The target is a MafI family immunity protein from Oscillatoriaceae.

Target sequence: MLNYKIVENKLNNALSLAEGMLPKEYIDMVRSDIEQGGEWVLAFETLCDCLIDQNLPISQQFYEILTEIASLLNLKDRHRLEMLKPLVSRQ

Starting nanobody, numbered sequentially along the chain: QVQLVESGGGLVRTGGSLRLSCAASGSLSGSYYAKWYRQAPGLQREWIATILNEGFKRYASSVEGRFTGSRENEETVYLYLNNLEPEDTAVYYCEVREFDTKKSYWGQGTQVTVSS

Folding the sequences together gives this model.
């Protein structure tokens, strides 16, 4: 119970960082997936795929939040994070 | 009230193709996106595709490269099933989610059966 609220909060934070980067339709879709409950893996994967598709630079902070979400969801397959790592800004 | 009607299922041989459709029987009140799911007997419902628009579509790894989703107009969503295998046998469902109202609509399902 506590874990799903933590995951949902982290997903909303990640989505907030994506606002202004992604087209509004993408943001609205991911928000809808988050709000439907129990579909947090799907929402996370969709957000990552949106970022990969747009090929946009992301901050180190954003990448770290995405990594934390993957850990909270206990995801074994990290290929989306591997695809996102080259997009991280080199500050 | 919007109702969704899936159609296009049937019996097909391994390697065959089908086109499923999901049509709304009323006016949707706003912008929406669609998902396809399937459920084989005795298994949990499995997400297989999300179609936001023609520029953004996602697929489960089990069907990627073989299935293609499409939105050809405001009220109909398609799923093209190619190179079908016996493990694709399931009832296929569409779901439409409206952004503004946060309503979800589900169809009744259409049976796909793939024979060896």
């Amino acid at each position: 119970m506590l874990n799903y609220k933590i995951v949902e909060n982290k997903l909303n934070n990640a989505l907030s960082l994506a606002e202004g980067m992604l087209p509004k339709e993408y943001i609205d879709m991911v928000r809808s997936d988050i709000e439907q409950g129990g579909e947090w893996v799907l929402a996370f994967e969709t957000l990552c795929d949106c970022l990969i598709d747009q090929n946009l630079p992301i901050s180190q902070q954003f990448y770290e939040i995405l990594t934390e979400i993957a850990s909270l969801l206990n995801l074994k397959d990290r290929h989306r994070l591997e695809m996102l790592k080259p997009l991280v800004s080199r500050q | 009230q919007v109702q969704l009607v899936e159609s296009g299922g049937g019996l097909v041989r391994t390697g065959g193709s089908l086109r499923l459709s999901c049509a709304a029987s009323g006016s949707l009140s706003g912008s929406y996106y669609a998902k396809w799911y399937r459920q084989a007997p005795g298994l949990q419902r499995e997400w297989i595709a999300t179609i936001l628009n023609e520029g953004f579509k996602r697929y489960a790894s089990s069907v990627e490269g073989r299935f293609t989703g499409s939105r050809e107009n405001e009220e109909t969503v398609y799923l093209y099933l190619n190179n079908l295998e016996p493990e694709d046998t399931a009832v296929y469902y569409c779901e439409v989610r409206e952004f503004d109202t946060k309503k979800s609509y589900w169809g009744q399902g259409t049976q796909v059966t793939v024979s060896s």

All structures and effects on binding below are computed predictions, presumably reasonable guesses but not measurements.

## Candidate 1

What does G55→R/R97→Y do to the starting nanobody?

The pair is predicted to be advantageous and becomes the incumbent. In CDR3, Y97 packs against target S32, giving up arginine's salt bridge to target D33 and contact with Q36. CDR2 position 55 still only grazes the target. Binder Y33 and F56 stop packing against target S32 and T46, respectively. These contacts do not readily explain the gain.

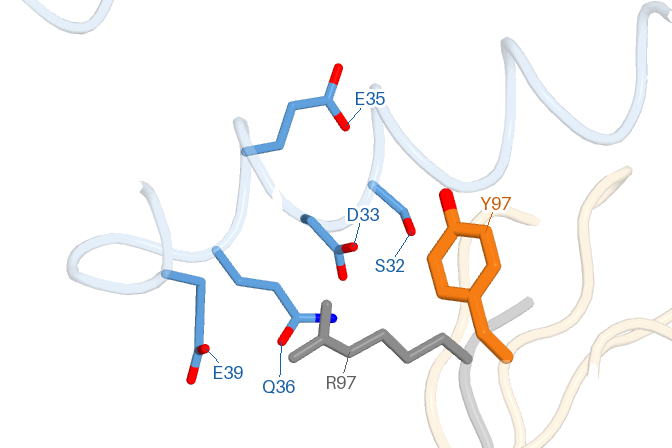
R97→Y, with the old side chain gray, the new one orange, and target residues including S32, D33 and Q36 blue. The close-ups each come from a single predicted structure, whose polar contacts are dashed; only those that persist from model to model count as bonds in the text.

## Candidate 2

How does S31→Y/Y32→N/T50→S compare with that incumbent?

It is expected to be a stronger binder and is carried forward. In CDR1, S31 has no stable partner, whereas Y31 lies against target E25 and D28 and hydrogen-bonds to D28. Binder N32 and S50 make no lasting contact, while Y33 trades a hydrogen bond to target S32 for packing against D33. Tyrosine's reach may help, but its effect is not isolated.

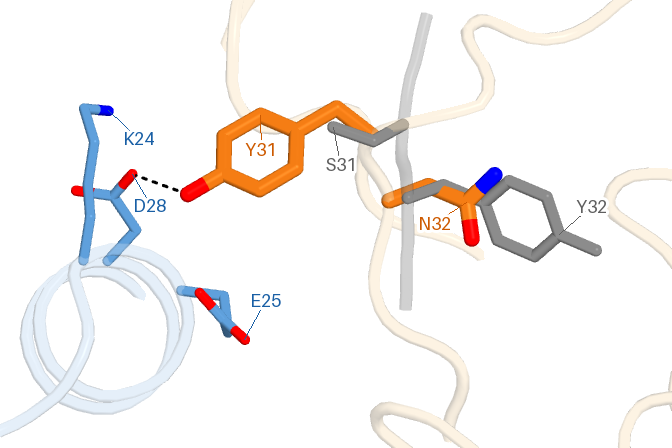
S31→Y/Y32→N beside target K24, E25 and D28.

## Candidate 3

What follows from Y31→R/F56→M/F99→N?

The combination is predicted to be very damaging. Binder R31 forms a salt bridge with target D28 but approaches the like-charged K24. In CDR2, F56 spans target Y26, M29, D49, C50 and D53; methionine misses both aspartates. In CDR3, N99 keeps target D28 but loses M29. Reduced aromatic packing plausibly contributes.

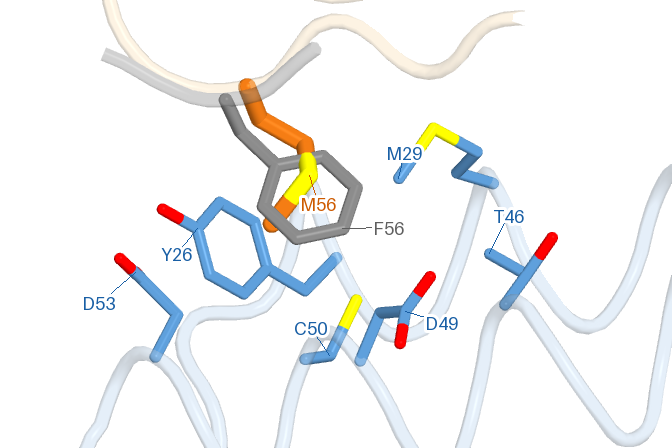
F56→M among target Y26, M29, D49, C50 and D53.

## Candidate 4

How does Y31→R/L52→H/K102→R fare?

A much weaker binder is expected. Binder R31 loses tyrosine's contacts and sits near target K24. In CDR2, H52 gains a hydrogen bond to target E25 but loses leucine's packing against Y26. In CDR3, R102 retains the salt bridge to target E35 while approaching target R31. Charge repulsion and poorer hydrophobic packing could both matter.

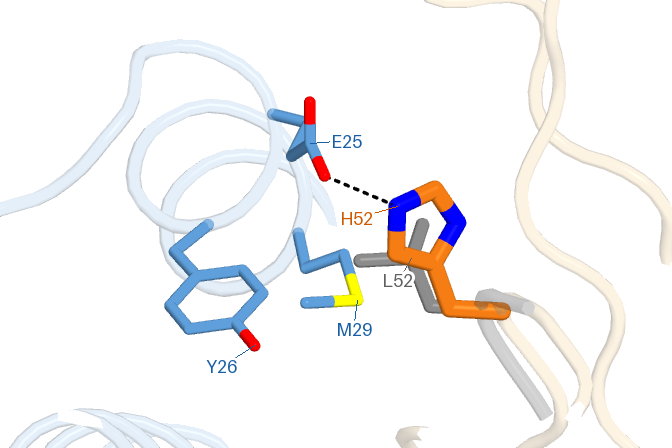
L52→H beside target E25, Y26 and M29.

## Candidate 5

What happens with F56→L/F99→L?

These mutations are predicted to be strongly damaging. Binder L56 loses target D49 and D53, binder L99 loses target M29, and binder L52 slips off target Y26. Leucine is hydrophobic but lacks phenylalanine's broad face, suggesting that shape matters at one or both sites.

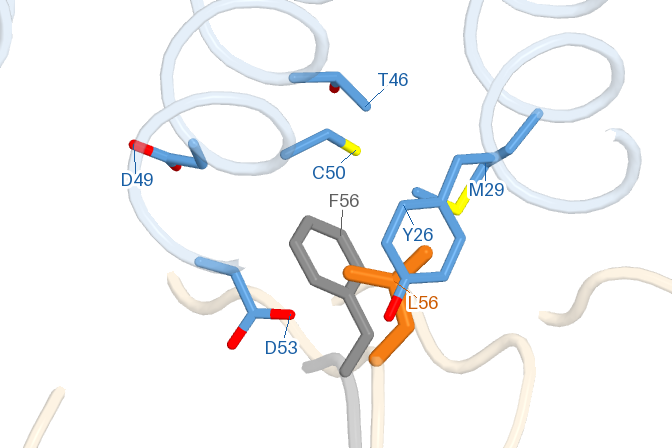
F56→L among target Y26, M29, D49, C50 and D53.

## Candidate 6

Where does Y31→A/Y33→A/F56→L stand?

It is expected to bind far more weakly. In CDR1, A31 loses target E25 and D28, while A33 loses the hydrogen bond to target D33 and only brushes M29. Binder L56 no longer covers target M29 or D49. Shrinking these side chains together probably sacrifices too much packing.

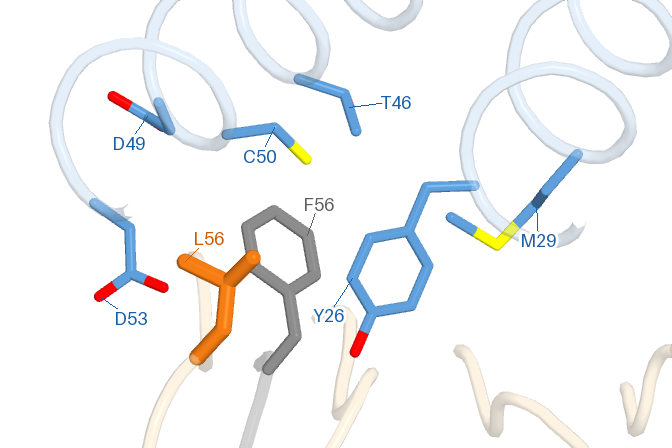
F56→L with target Y26, M29, C50 and D53.

## Candidate 7

What about Y31→S/Y33→S/F56→M?

This set is predicted to be tolerated, roughly matching the incumbent without replacing it. The serines give up the tyrosines' contacts, but binder M56 keeps all of phenylalanine's partners except target D49. CDR3 may compensate: Y97 gains a hydrogen bond to target E35, and binder F99 and K102 add packing against target S32 and E35, respectively.

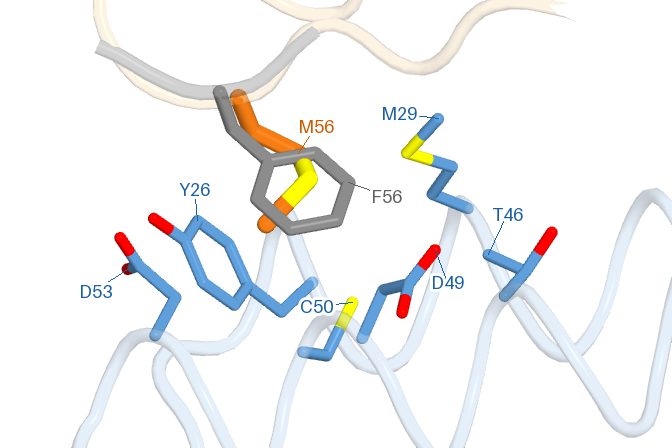
F56→M with target Y26, M29, C50 and D53.

## Candidate 8

What is the effect of Y33→A/A34→V/T101→D?

It is predicted to be advantageous, making this the new incumbent. Binder A33 keeps target M29 but releases D33. Binder N32 now hydrogen-bonds to the target backbone at E25 and M29 and packs against D28, while binder Y31 disengages and F99 leaves target M29. Neither V34 in CDR1 nor D101 in CDR3 holds a target contact. CDR1 seems to settle differently, though Y33→A, also present in candidate 6, cannot take the credit alone.

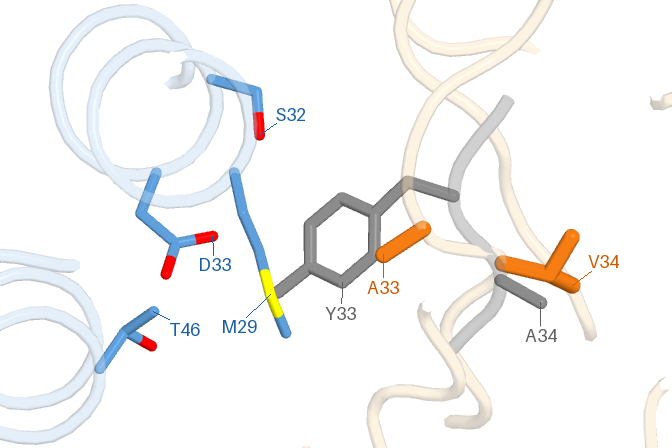
Y33→A/A34→V near target M29, S32 and D33.

## Candidate 9

How does this incumbent respond to R55→I/F56→L?

Predicted binding weakens sharply. Binder position 55 has no stable partner before or after, whereas L56 loses target D49 and D53. The missing ring is the likelier cause, although removing a positive charge near an acidic surface could also hurt.

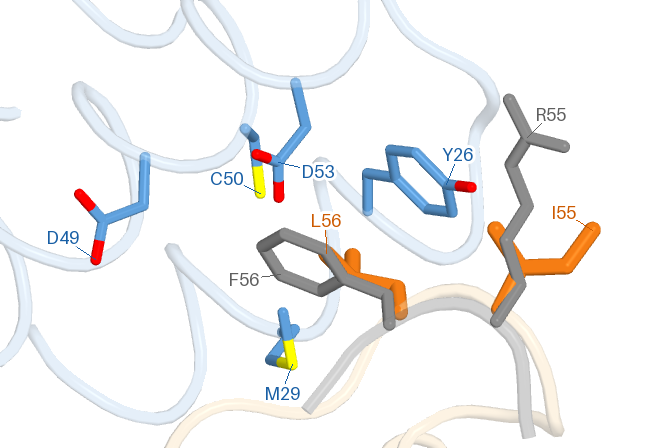
R55→I/F56→L near target Y26, D49, C50 and D53.

## Candidate 10

What comes of F56→V/F99→T?

The pair is predicted to be severely damaging. No reliable bound arrangement emerges, so the new contacts are unknown. In the incumbent, F99 covers target D28, R31, S32 and E35, while F56 spans the patch around target Y26 and C50. Short, branched side chains probably cannot cover as much.

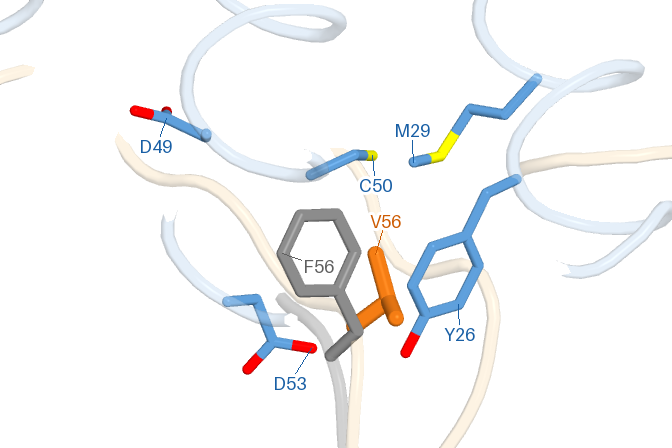
F56→V among target Y26, M29 and C50.

## Candidate 11

How does L52→I/R58→T/Y97→K compare?

It is expected to be a far weaker binder, with no dependable placement on the target. The incumbent's R58, in CDR2, forms salt bridges with target E45 and D49 and hydrogen-bonds to T46. Threonine lacks that reach and charge. Reshaping binder L52 and removing Y97's ring from target S32, E35 and Q36 may add to the cost.

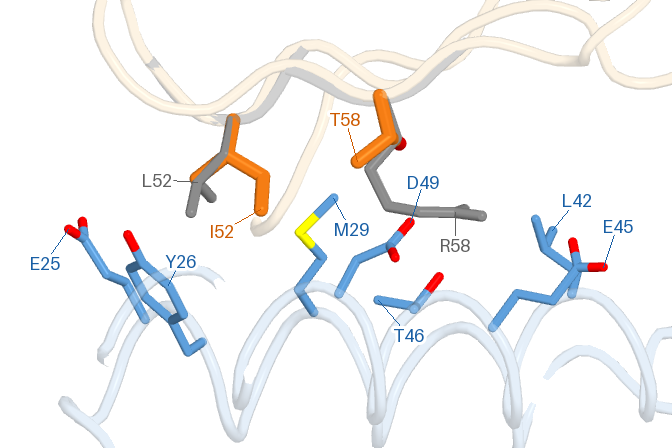
L52→I/R58→T laid onto the incumbent's pose, near target Y26, M29, E45 and D49.

## Candidate 12

What does Y31→S/V34→A/F56→M do?

The predicted effect is heavily damaging. Binder positions 31 and 34 lack stable contacts either way, and M56 loses only target D49. However, binder N32 loses its backbone hydrogen bonds and its packing against target D28, while binder R55 gains a salt bridge to target D53. Since candidate 7 tolerates the other two mutations in a different background, V34 may support CDR1's new arrangement.

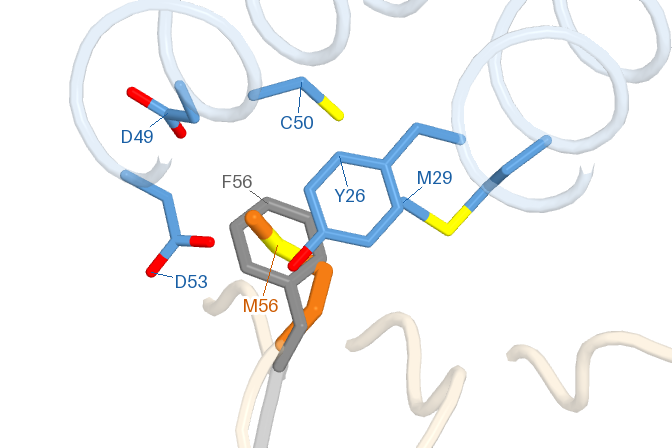
F56→M beside target Y26, M29, D49 and D53.

## Candidate 13

How does K35→L/F56→Y/R58→K turn out?

Much weaker binding is expected, and the modelled complex is too uncertain to interpret. The incumbent's K35, in CDR1, forms a salt bridge with target D33 and a hydrogen bond with Q36; leucine can make neither. Binder K58 keeps arginine's charge without its broad hydrogen-bonding group, and Y56 adds a hydroxyl to a packed site. Any of these could contribute.

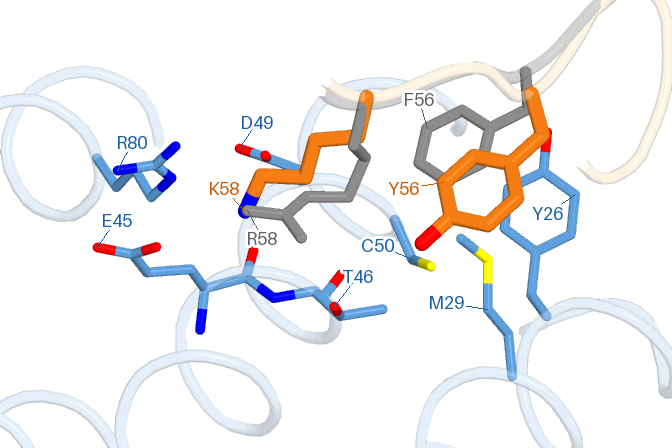
F56→Y/R58→K laid onto the incumbent's pose, near target Y26, E45, T46 and D49.

## Candidate 14

What results from K35→H/R55→V?

The pair is predicted to be highly damaging. The nanobody docks differently, with H35 meeting target E82, K85 and P86 instead of D33 and Q36. Binder position 55 remains unengaged. Histidine is shorter than lysine and mostly neutral, so losing the salt bridge may unsettle the original placement.

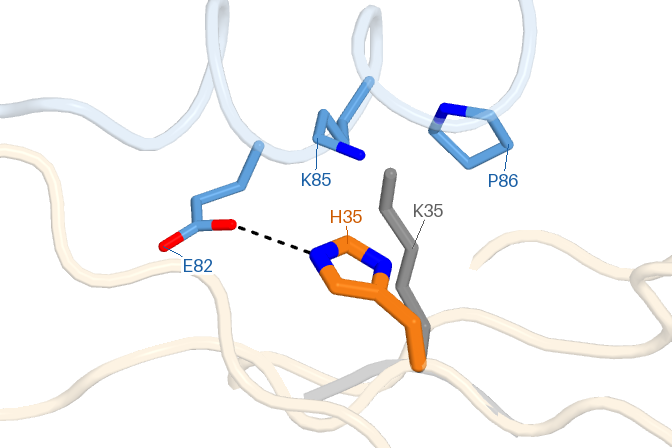
K35→H near target E82, K85 and P86, with the incumbent laid onto the new pose.

## Candidate 15

Where does N32→V/K35→Q/R55→I lead?

A far weaker binder is expected, and its position on the target is unresolved. Valine's side chain cannot donate hydrogen bonds as binder N32's can, and glutamine cannot form a salt bridge with target D33. These losses seem more relevant than replacing the unengaged binder R55.

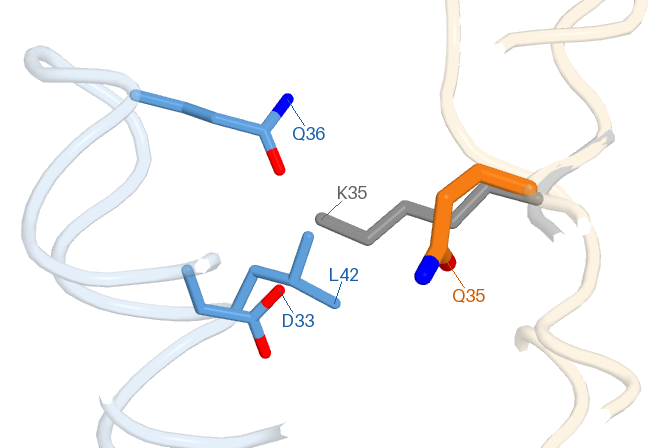
K35→Q laid onto the incumbent's pose, near target D33, Q36 and L42.

## Candidate 16

How does N53→G/E95→W affect the design?

It is predicted to be very damaging. In CDR2, G53 loses the hydrogen bond to target E25. In CDR3, W95 replaces a hydrogen bond to target Q36 with packing. Binder N32 also releases the target backbone. Binder Y31 regains target E25 and D28, and framework Y37 hydrogen-bonds to target E39, but these apparently do not compensate.

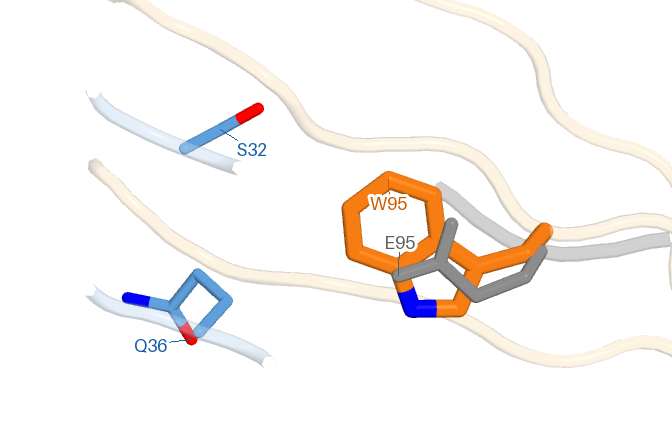
E95→W beside target S32 and Q36.

## Candidate 17

What happens with K35→Y/F56→L/F99→D?

Expected binding falls steeply. The nanobody shifts: Y35 lies against target E25 instead of pairing with D33, binder L56 only skims its patch, and D99 has no lasting partner. Binder N32 trades its backbone hydrogen bonds for contacts with target P23 and E25. Lost rings and a more negative charge plausibly suit this acidic surface poorly.

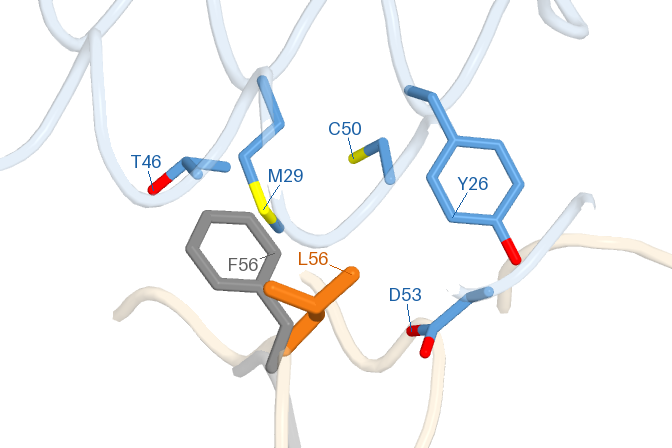
F56→L near target Y26, M29 and C50, with the incumbent laid onto the new pose.

## Candidate 18

How does N53→A/R58→Y fare?

These mutations are predicted to be severely damaging, leaving no trustworthy model of the complex. Alanine cannot reproduce asparagine's side-chain hydrogen bond to target E25, and tyrosine cannot form salt bridges with target E45 and D49. Either loss could explain the result.

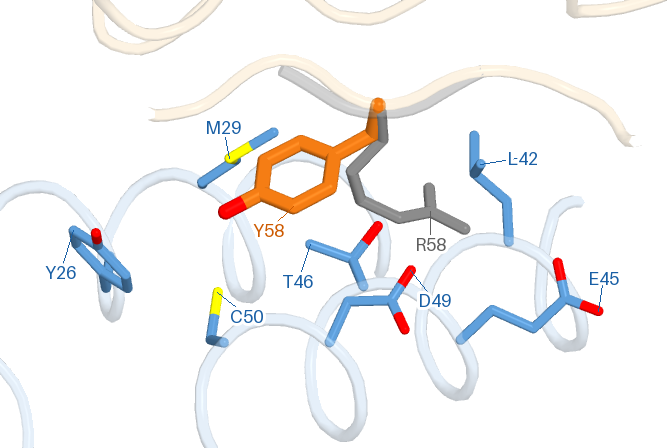
R58→Y laid onto the incumbent's pose, near target E45, T46 and D49.

## What the predictions favor

Candidate 8 is the overall best and is expected to bind far more strongly than the starting nanobody. It carries S31→Y/Y32→N/Y33→A/A34→V/T50→S/G55→R/R97→Y/T101→D.

Final sequence: QVQLVESGGGLVRTGGSLRLSCAASGSLSGYNAVKWYRQAPGLQREWIASILNERFKRYASSVEGRFTGSRENEETVYLYLNNLEPEDTAVYYCEVYEFDDKKSYWGQGTQVTVSS

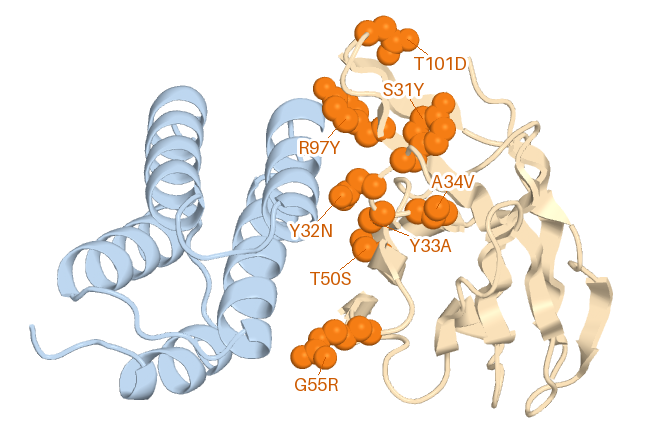
The final complex, with the target pale blue, the binder pale orange and side chains that differ from the start as orange spheres.

On this acidic, helical surface, the predictions favor long, positive side chains at particular sites: binder K35 against target D33, and binder R58 against target E45 and D49. They also favor hydrophobic L52 and aromatic F56 over target Y26 and M29, and the binder's aromatic Y97 and F99 along target S32 and E35.

Polar side chains complete the interface, with binder N32 reaching the target backbone, N53 reaching target E25, and E95 reaching target Q36. A small binder residue at 33 together with valine at 34 may help position N32.

The predictions discourage replacing binder K35 or R58, placing arginine at binder 31 beside target K24, and shrinking F56 or F99, although methionine at 56 is tolerated in one combination. Because every candidate combines mutations, these preferences for individual positions remain inferences.